Nanobody variants against an actinomycete 3-oxoacyl-ACP reductase

The target was a 3-oxoacyl-ACP reductase from Actinomycetes, possibly one domain of the full protein.

Target sequence: MRTRTPHHYLVNNAGNSAQTPLGSTSVETVDALFAVHFKGVFFLTQALAPVLTDGGAIVNLSSGLARFAGDGWSVYGAMKGAIDVLSRYLAKELGPRGIRVNSVAPGPIATDFGGGTMRDNEQARSHMAAQAALGRVGEPDDIGPLIATMLSDRTHWITGQRVEASGGTLL

Starting nanobody: QVQLQESGGGLVQAGGSLRLSCAVSGIPFGLYVFYWYRQAPGKQRELVAIIVGDVFRYYADSAKGRFTISRDNTKNTVYLQMDNLKPEDTAVYYCNANIIFWSYWGQGTQVTVSS

A model of the two together, with the target as the first chain:
Amino acid sequence: MRTRTPHHYLVNNAGNSAQTPLGSTSVETVDALFAVHFKGVFFLTQALAPVLTDGGAIVNLSSGLARFAGDGWSVYGAMKGAIDVLSRYLAKELGPRGIRVNSVAPGPIATDFGGGTMRDNEQARSHMAAQAALGRVGEPDDIGPLIATMLSDRTHWITGQRVEASGGTLL
Amino acid sequence: QVQLQESGGGLVQAGGSLRLSCAVSGIPFGLYVFYWYRQAPGKQRELVAIIVGDVFRYYADSAKGRFTISRDNTKNTVYLQMDNLKPEDTAVYYCNANIIFWSYWGQGTQVTVSS
């Protein structure tokens, strides 16, 4: 049961993924990625902004794939780049209400993303770990506290920013 | 923590209707995006519909005009209304949600459409 408690913050999470190799990607795959990772974020934010408290915060999930090119991830990376841009625009629009808007861009994380490759495929995980300055792929605990901090008063002067947390992947 | 439980599947004749339910429990604050997928025997799992909050819906081409995704916030339940069912709609239907880095799936509910 959902409560009617006022919302102080919003986290826009991106769930599904799909690879989009040029030459064989369907329109339906692209439409689904656009629907979830851009349209969904925009329209959910539009619907919930009136009930966010003034002085609140929004974090949008971006990706390191908006910065570094991963084979087969063109559309997903493009949508996450669009989220970085959208976050800047929303930060400007909501600034008069004291609402901050930032994007958080995780690097490779051992999760269900990409069919669980970083979690389950030792060779892929070791390859990406070698390309991170901190020498490993991430875990959810590397990102969750960052999101919580970005939503908190500890970051009250940060808005319109993209914060990548990738362990220094592909610098 | 988050649990998704589908129900409402069954056997139906072509042209008929079914309403699937996905009961959501263990919800952390702010879970707004739900998916319906389906998987026919020997086929890859495919997207059917997406709901974002109460305000945005997306449908795969195979579902447009026949299926409607909705939610009831008071019951923490997501629905898939399936009308004008065809034999090619026969599949196990799954609801899915993602919270940040975890993907949650229900157990699936079988829909069988006879000709």

The site comprised a helical face from Glu28 to Leu48, a loop from Asn13 to Asn16, the N-terminal segment, and a patch around Thr111, Asp112 and Pro140. Numbering is sequential along each chain, rather than by an antibody scheme, and all substitutions were in the nanobody. Every structure and binding outcome here was predicted by computer, not measured.

1. With p.Phe29Ser and p.Leu31Thr, predicted affinity increased over the starting design. In CDR1, Phe29 had only grazed target His7 and Tyr9, while Leu31 had no stable partner. Neither new residue engaged the target, so the contacts did not explain the gain. This became the best design so far.

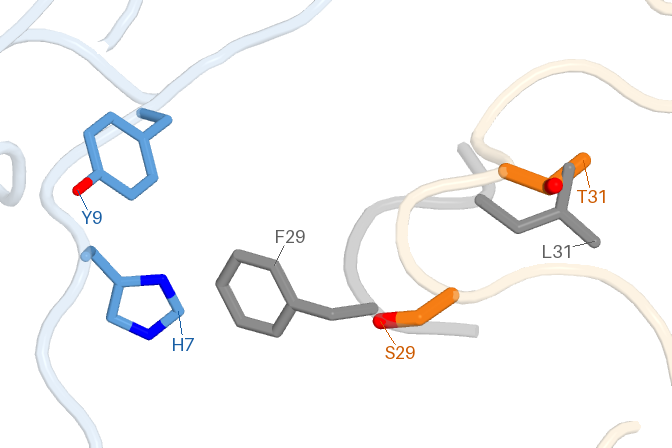
The p.Phe29Ser and p.Leu31Thr substitutions with target His7 and Tyr9, showing old side chains in gray, new ones in orange and target residues in blue. In every panel, a dashed line is a polar contact in that particular model; the description keeps to bonds found in a majority of the models.

2. The CDR2 substitutions p.Phe56Tyr and p.Tyr58His were together predicted to be helpful, and both were carried forward. Tyr56 kept the ring's packing against target Ala35, Lys39 and Phe43, lost Gly40, and added a hydrogen bond to Lys39. The smaller His58 stayed against target Asp31 and Ala35 but left Ala32. Added polar character may have suited this partly charged helix, although neither substitution could be credited alone.

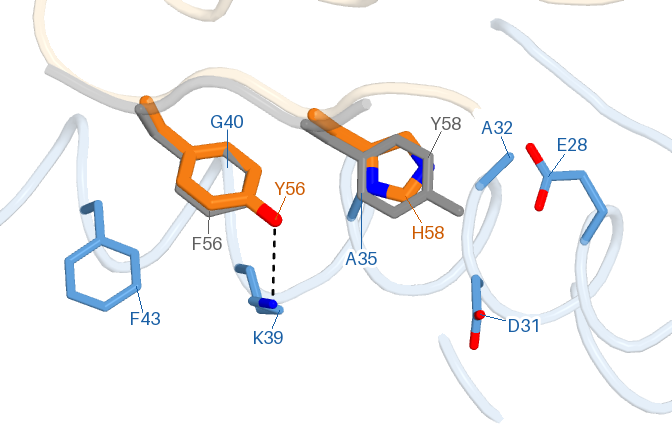
The p.Phe56Tyr and p.Tyr58His substitutions with target Asp31, Ala35, Lys39 and Phe43.

3. Combining p.Thr31Tyr with p.His58Tyr gave a lower predicted affinity than the best design so far. Tyr31 reached target Ala14, where threonine had touched nothing, and Tyr58 regained target Ala32. Binder Tyr32 formed hydrogen bonds to target Asn12 and Asn13 but left Leu48, while binder Val52 and Tyr56 lost target Leu44 and Phe43, respectively. The new contacts apparently did not repay the lost hydrophobic packing.

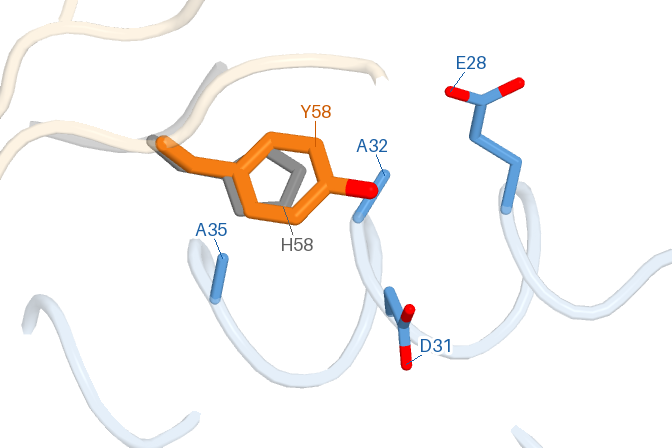
The p.His58Tyr substitution with target Asp31, Ala32 and Ala35.

4. For p.His58Leu with p.Trp102Val, predicted affinity decreased sharply. Leu58 exchanged target Ala35 for Ala32 while keeping Asp31, and in CDR3 the small Val102 scarcely reached target Pro140, against which tryptophan had packed. The pose shifted, adding hydrogen bonds to target Asn16 but costing CDR2 contacts with Phe43, Leu44 and Ala47. Either ring may have helped seat the nanobody.

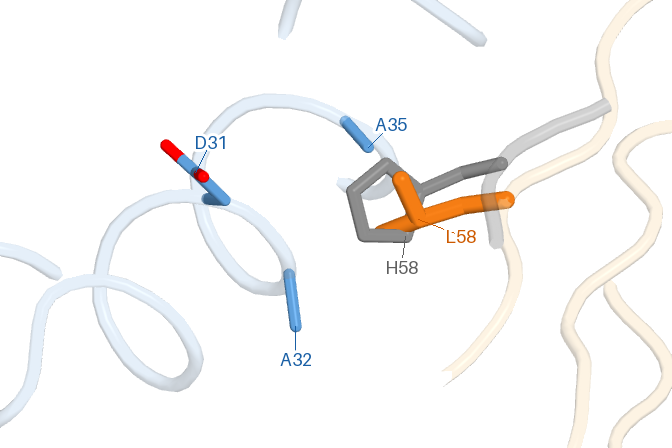
The p.His58Leu substitution with target Asp31, Ala32 and Ala35.

5. The pair p.Tyr32Leu and p.Ile100Asp was predicted to be very harmful. Binder Tyr32 had covered target Leu10, Leu44 and Leu48, whereas leucine reached only Leu44. Ile100 had packed against target Asn13, Gly15 and Leu61, with a main-chain hydrogen bond to Asn13; aspartate merely brushed Asn13, and the pose moved. Reduced coverage of the leucines and a charge in place of a packed hydrocarbon were both plausible causes.

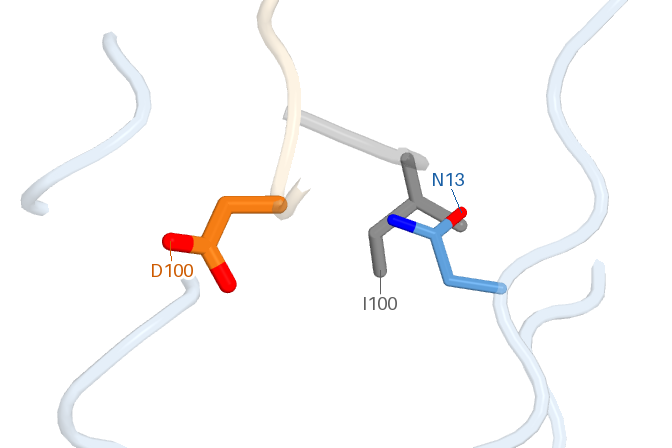
The p.Ile100Asp substitution with target Asn13, the old binder laid onto the new pose.

6. Predicted affinity was much lower with p.Tyr35Arg and p.Ile99Leu. Binder Tyr35 had hydrogen-bonded to target Asn16 and packed against both Asn16 and Val36. Arginine kept only the Asn16 packing, and its flexible, charged side chain probably made a poor partner for valine. Binder residue 99 barely met the target in either form, making position 35 the likelier cause.

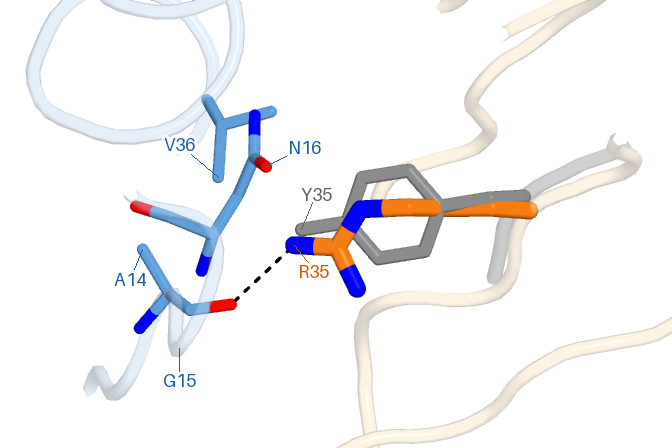
The p.Tyr35Arg substitution with target Asn16 and Val36.

7. Together, p.Asn98Ser and p.Ile100Leu were predicted to be harmless, though no improvement, and were not kept. Ser98 still packed against target Gly15, but bonded to the Ala14 backbone instead of that of Gly15 and lost Asn16. Leu100 retained the target Leu61 contact and a hydrogen bond to Asn13. Binder Thr31 picked up target Leu44 as binder Tyr32 released it and Leu48, suggesting a roughly even exchange.

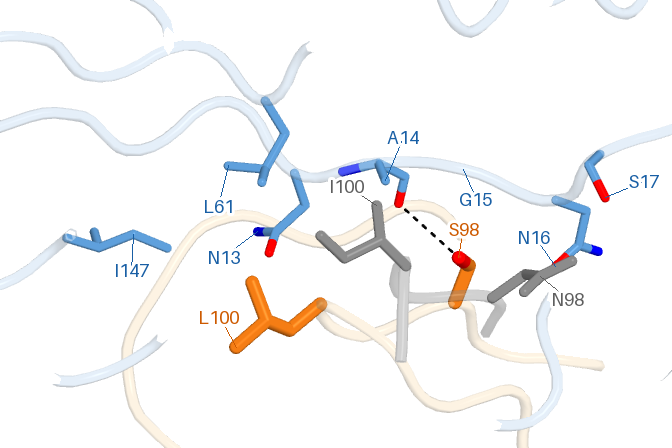
The p.Asn98Ser and p.Ile100Leu substitutions with target Asn13, Ala14, Gly15 and Leu61.

8. With p.Thr31Tyr, p.Tyr56Phe and p.Ile100His, predicted affinity increased, and this variant became the best design so far. The pose shifted. Where threonine had been idle, Tyr31 hydrogen-bonded to target His7 and, through its backbone, Asn13. It also packed against His7, Leu44 and Leu48, taking over those leucines from binder Tyr32. Phe56 traded the target Lys39 hydrogen bond for Gly40 packing, and His100 gave up isoleucine's contacts to graze target Pro140. Binder Tyr35 and Tyr37 gained hydrogen bonds to target Asn16. Since Tyr31 had sat differently in variant 3, any benefit from it probably depended on the surrounding residues.

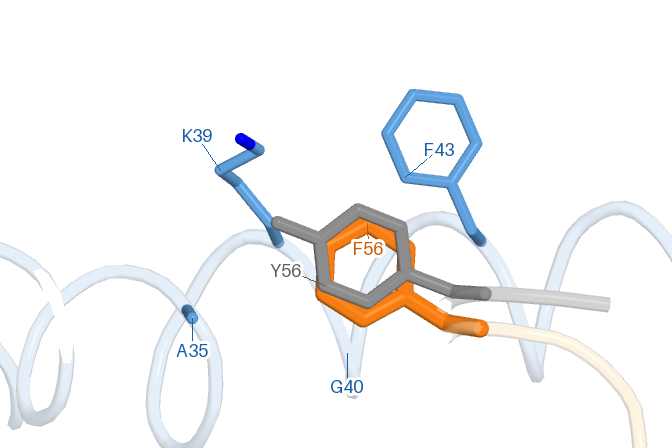
The p.Tyr56Phe substitution with target Ala35, Lys39, Gly40 and Phe43.

9. Introducing p.Tyr35Ile and p.Asp54Trp made predicted affinity decrease steeply. Ile35 still touched target Asn16 but lost the hydrogen bond and the Val36 packing, and binder Tyr37 and Asn96 also lost their bonds to Asn16. In CDR2, Asp54 had formed salt bridges with target Arg2 and Arg4, whereas the neutral tryptophan found no lasting contact. Either loss could have contributed.

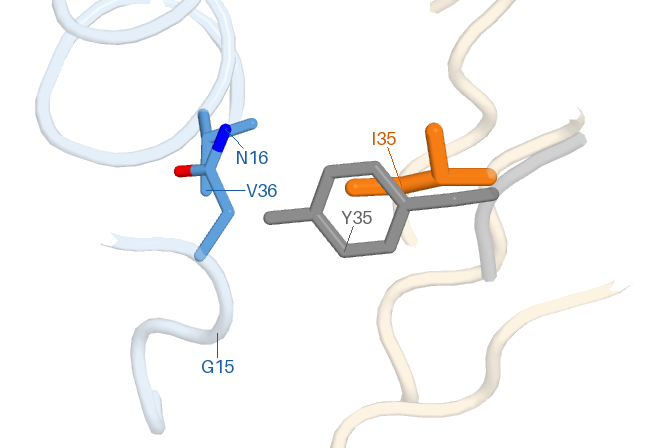
The p.Tyr35Ile substitution with target Gly15, Asn16 and Val36.

10. The combination of p.Tyr31Gly, p.Asp54Arg and p.Phe56Asp was predicted to be severely harmful. No reliable pose emerged, so the new contacts could not be read. Glycine removed the ring that had covered target His7, Leu44 and Leu48, arginine put positive charge where the target offered Arg2 and Arg4, and aspartate replaced a ring packed against target Phe43. These were all plausible but inseparable liabilities.

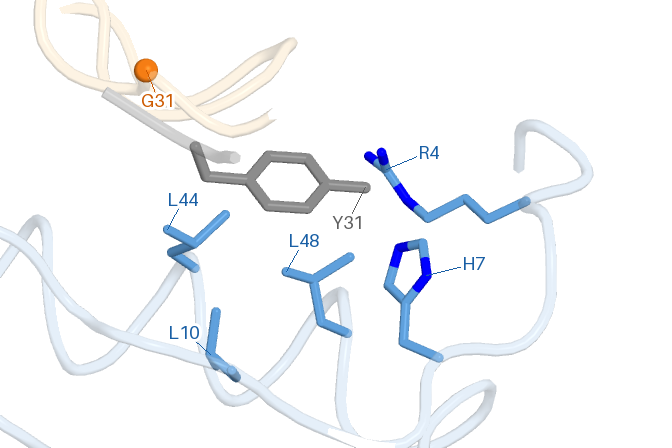
The p.Tyr31Gly substitution with target His7, Leu44 and Leu48, the variant laid onto the earlier design's pose.

11. With p.Asp54Ser, p.Asn96Met and p.Asn98Thr, predicted affinity was far lower. Ser54 lost the interactions with the target arginines. Both binder asparagines had hydrogen-bonded to target Asn16; Met96 only skimmed it, and Thr98 kept just the Gly15 packing. Serine had been tolerated at position 98 in the earlier pose, so the lost charge or the combined weakening around Asn16 seemed likelier explanations than that position alone.

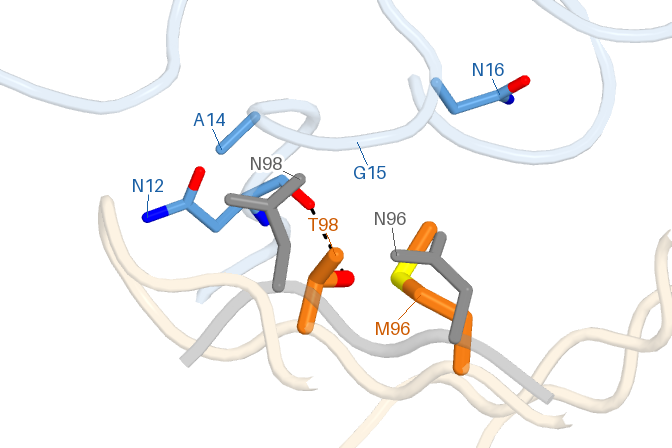
The p.Asn96Met and p.Asn98Thr substitutions with target Gly15 and Asn16.

12. Predicted affinity decreased with p.Tyr32Thr and p.Ser103Asn. Binder Tyr32 had by now only grazed target Asn13, while threonine packed against Leu44. Asn103 preserved serine's backbone hydrogen bond to target Asp112. The damage appeared next door, where binder Tyr31 lost its hold on target His7 and Asn13, suggesting that Tyr32 had helped position its neighbor.

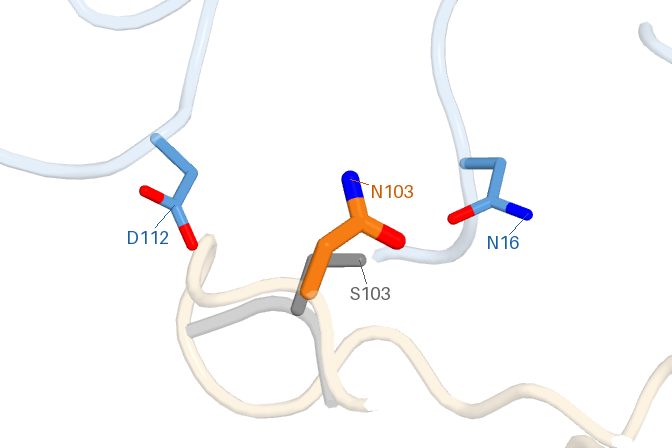
The p.Ser103Asn substitution with target Asn16 and Asp112.

13. Making p.Phe56Tyr and p.Arg57Asn left predicted affinity about unchanged, and the variant was set aside. Tyr56 kept all of phenylalanine's packing and restored the hydrogen bond to target Lys39, while binder residue 57 had no steady partner before or after. The hydroxyl seemed to add little, perhaps because an exposed lysine is already well served by water.

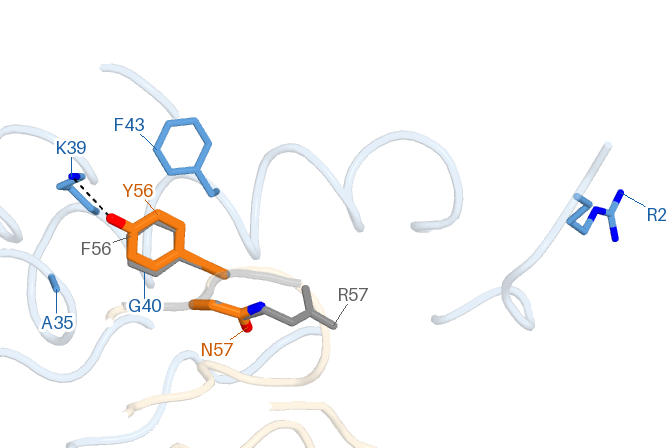
The p.Phe56Tyr and p.Arg57Asn substitutions with target Ala35, Lys39, Gly40 and Phe43.

14. The substitutions p.Tyr31Leu and p.His100Ile were predicted to be harmful. Leu31 held none of tyrosine's contacts with target His7, Asn13, Leu44 or Leu48. Ile100 made a backbone hydrogen bond to target Asn13, where histidine had only brushed Pro140, but binder Asp54, Phe101 and Trp102 lost target Arg4, Leu61 and Thr111, respectively. Hydrophobicity alone seemed insufficient at position 31, though the two changes were not separated.

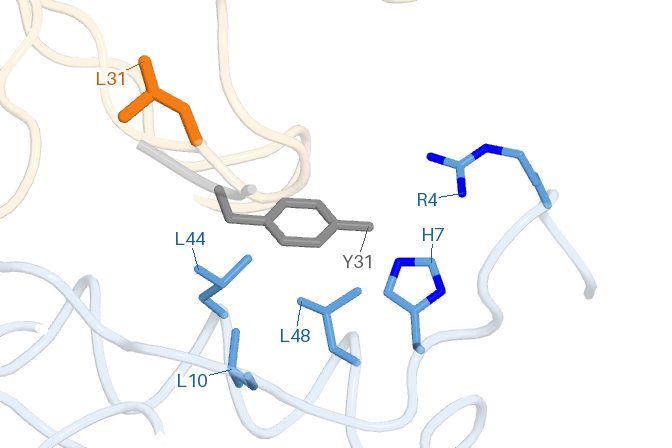
The p.Tyr31Leu substitution with target His7, Leu44 and Leu48.

15. For p.Tyr35Asn with p.Phe101His, predicted affinity was drastically lower. Asn35 could hydrogen-bond to target Asn16 but lacked tyrosine's packing there and against Val36. Phe101 had nestled among target Leu61, Thr111, Pro140 and Ile143; the more polar histidine kept only Thr111 and added Phe113. The pose changed, and binder Tyr31 lost target His7 and Asn13. A hydrogen bond apparently could not make up for the missing nonpolar surface.

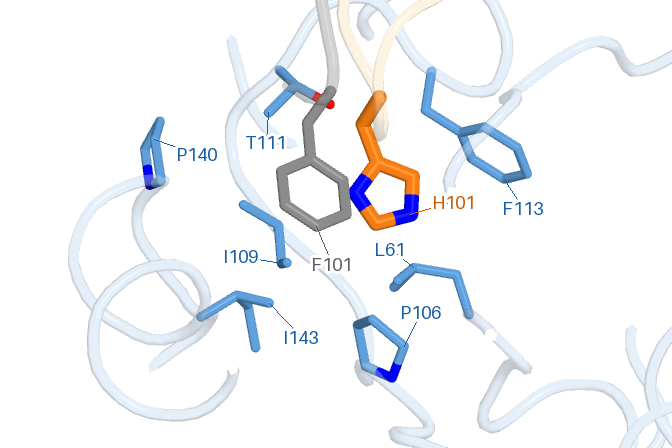
The p.Phe101His substitution with target Leu61, Thr111, Phe113, Pro140 and Ile143.

16. Pairing p.Tyr35Trp with p.Phe56Asp was predicted to be strongly harmful, and yielded no dependable pose. Tryptophan lacked tyrosine's hydroxyl and may have been too bulky beside target Asn16 and Val36. As in variant 10, aspartate removed the ring lying along target Ala35, Lys39, Gly40 and Phe43, so tryptophan could not be blamed alone.

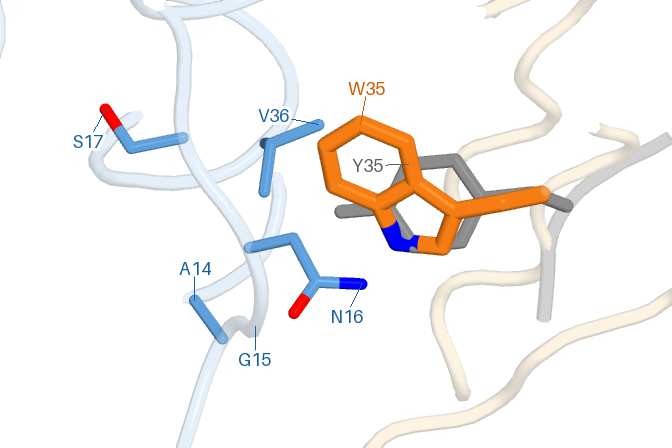
The p.Tyr35Trp substitution with target Asn16 and Val36.

17. With p.Phe56Tyr, p.His58Tyr and p.Trp102Tyr, predicted affinity held roughly steady, and the best design so far stood. Tyr56 again bonded to target Lys39, and Tyr58 added target Ala32. Tyr102 kept target Thr111 and Pro140 but lost tryptophan's contacts with Asp112 and Arg119. These positions seemed to tolerate an exchange of rings, although gains and losses may have cancelled.

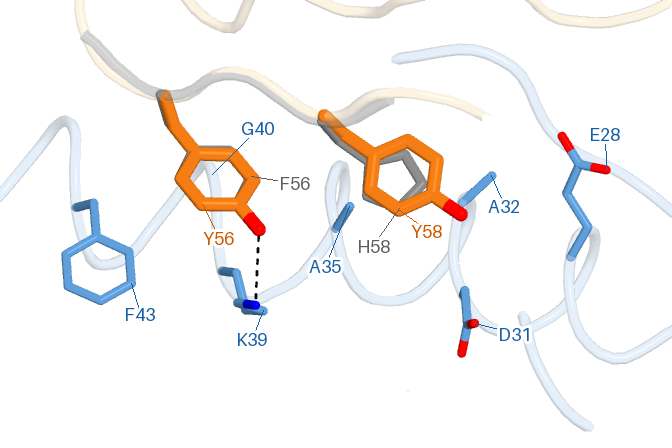
The p.Phe56Tyr and p.His58Tyr substitutions with target Asp31, Ala32, Ala35 and Lys39.

The best overall was variant 8, with a confidently modelled interface and a far higher predicted affinity than the start. Its net substitutions were p.Phe29Ser, p.Leu31Tyr, p.Tyr58His and p.Ile100His.

Final nanobody: QVQLQESGGGLVQAGGSLRLSCAVSGIPSGYYVFYWYRQAPGKQRELVAIIVGDVFRHYADSAKGRFTISRDNTKNTVYLQMDNLKPEDTAVYYCNANIHFWSYWGQGTQVTVSS

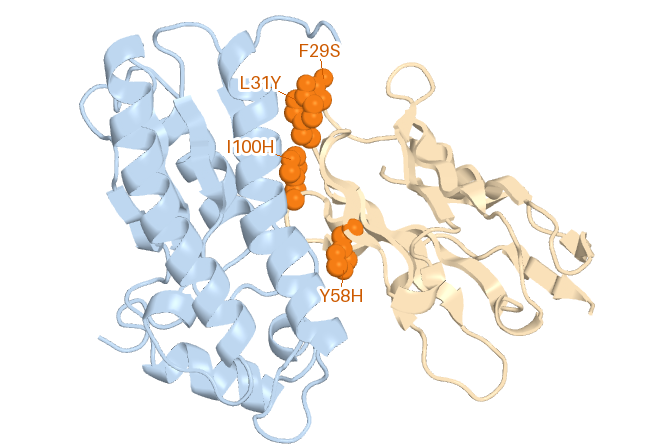
The final complex, with the target in pale blue, the binder in pale orange and side chains differing from the start as orange spheres.

For this target, the predictions favored aromatic packing supported by well-placed polar groups, though no substitution was tested alone. Binder Tyr31, with Tyr32 beside it, suited target His7, Leu44 and Leu48. Binder Tyr35 joined target Val36 to Asn16, which also bonded to binder Tyr37, Asn96 and Asn98. CDR2 was best served by Asp54 facing the target arginines, phenylalanine or tyrosine at 56, and histidine or tyrosine at 58. In CDR3, the predictions favored Phe101 and a large ring at 102 over the target's Pro140 patch. They argued against replacing binder Tyr35 or Asp54, putting aspartate at binder position 56 or 100, and shrinking the rings at 31 or 32.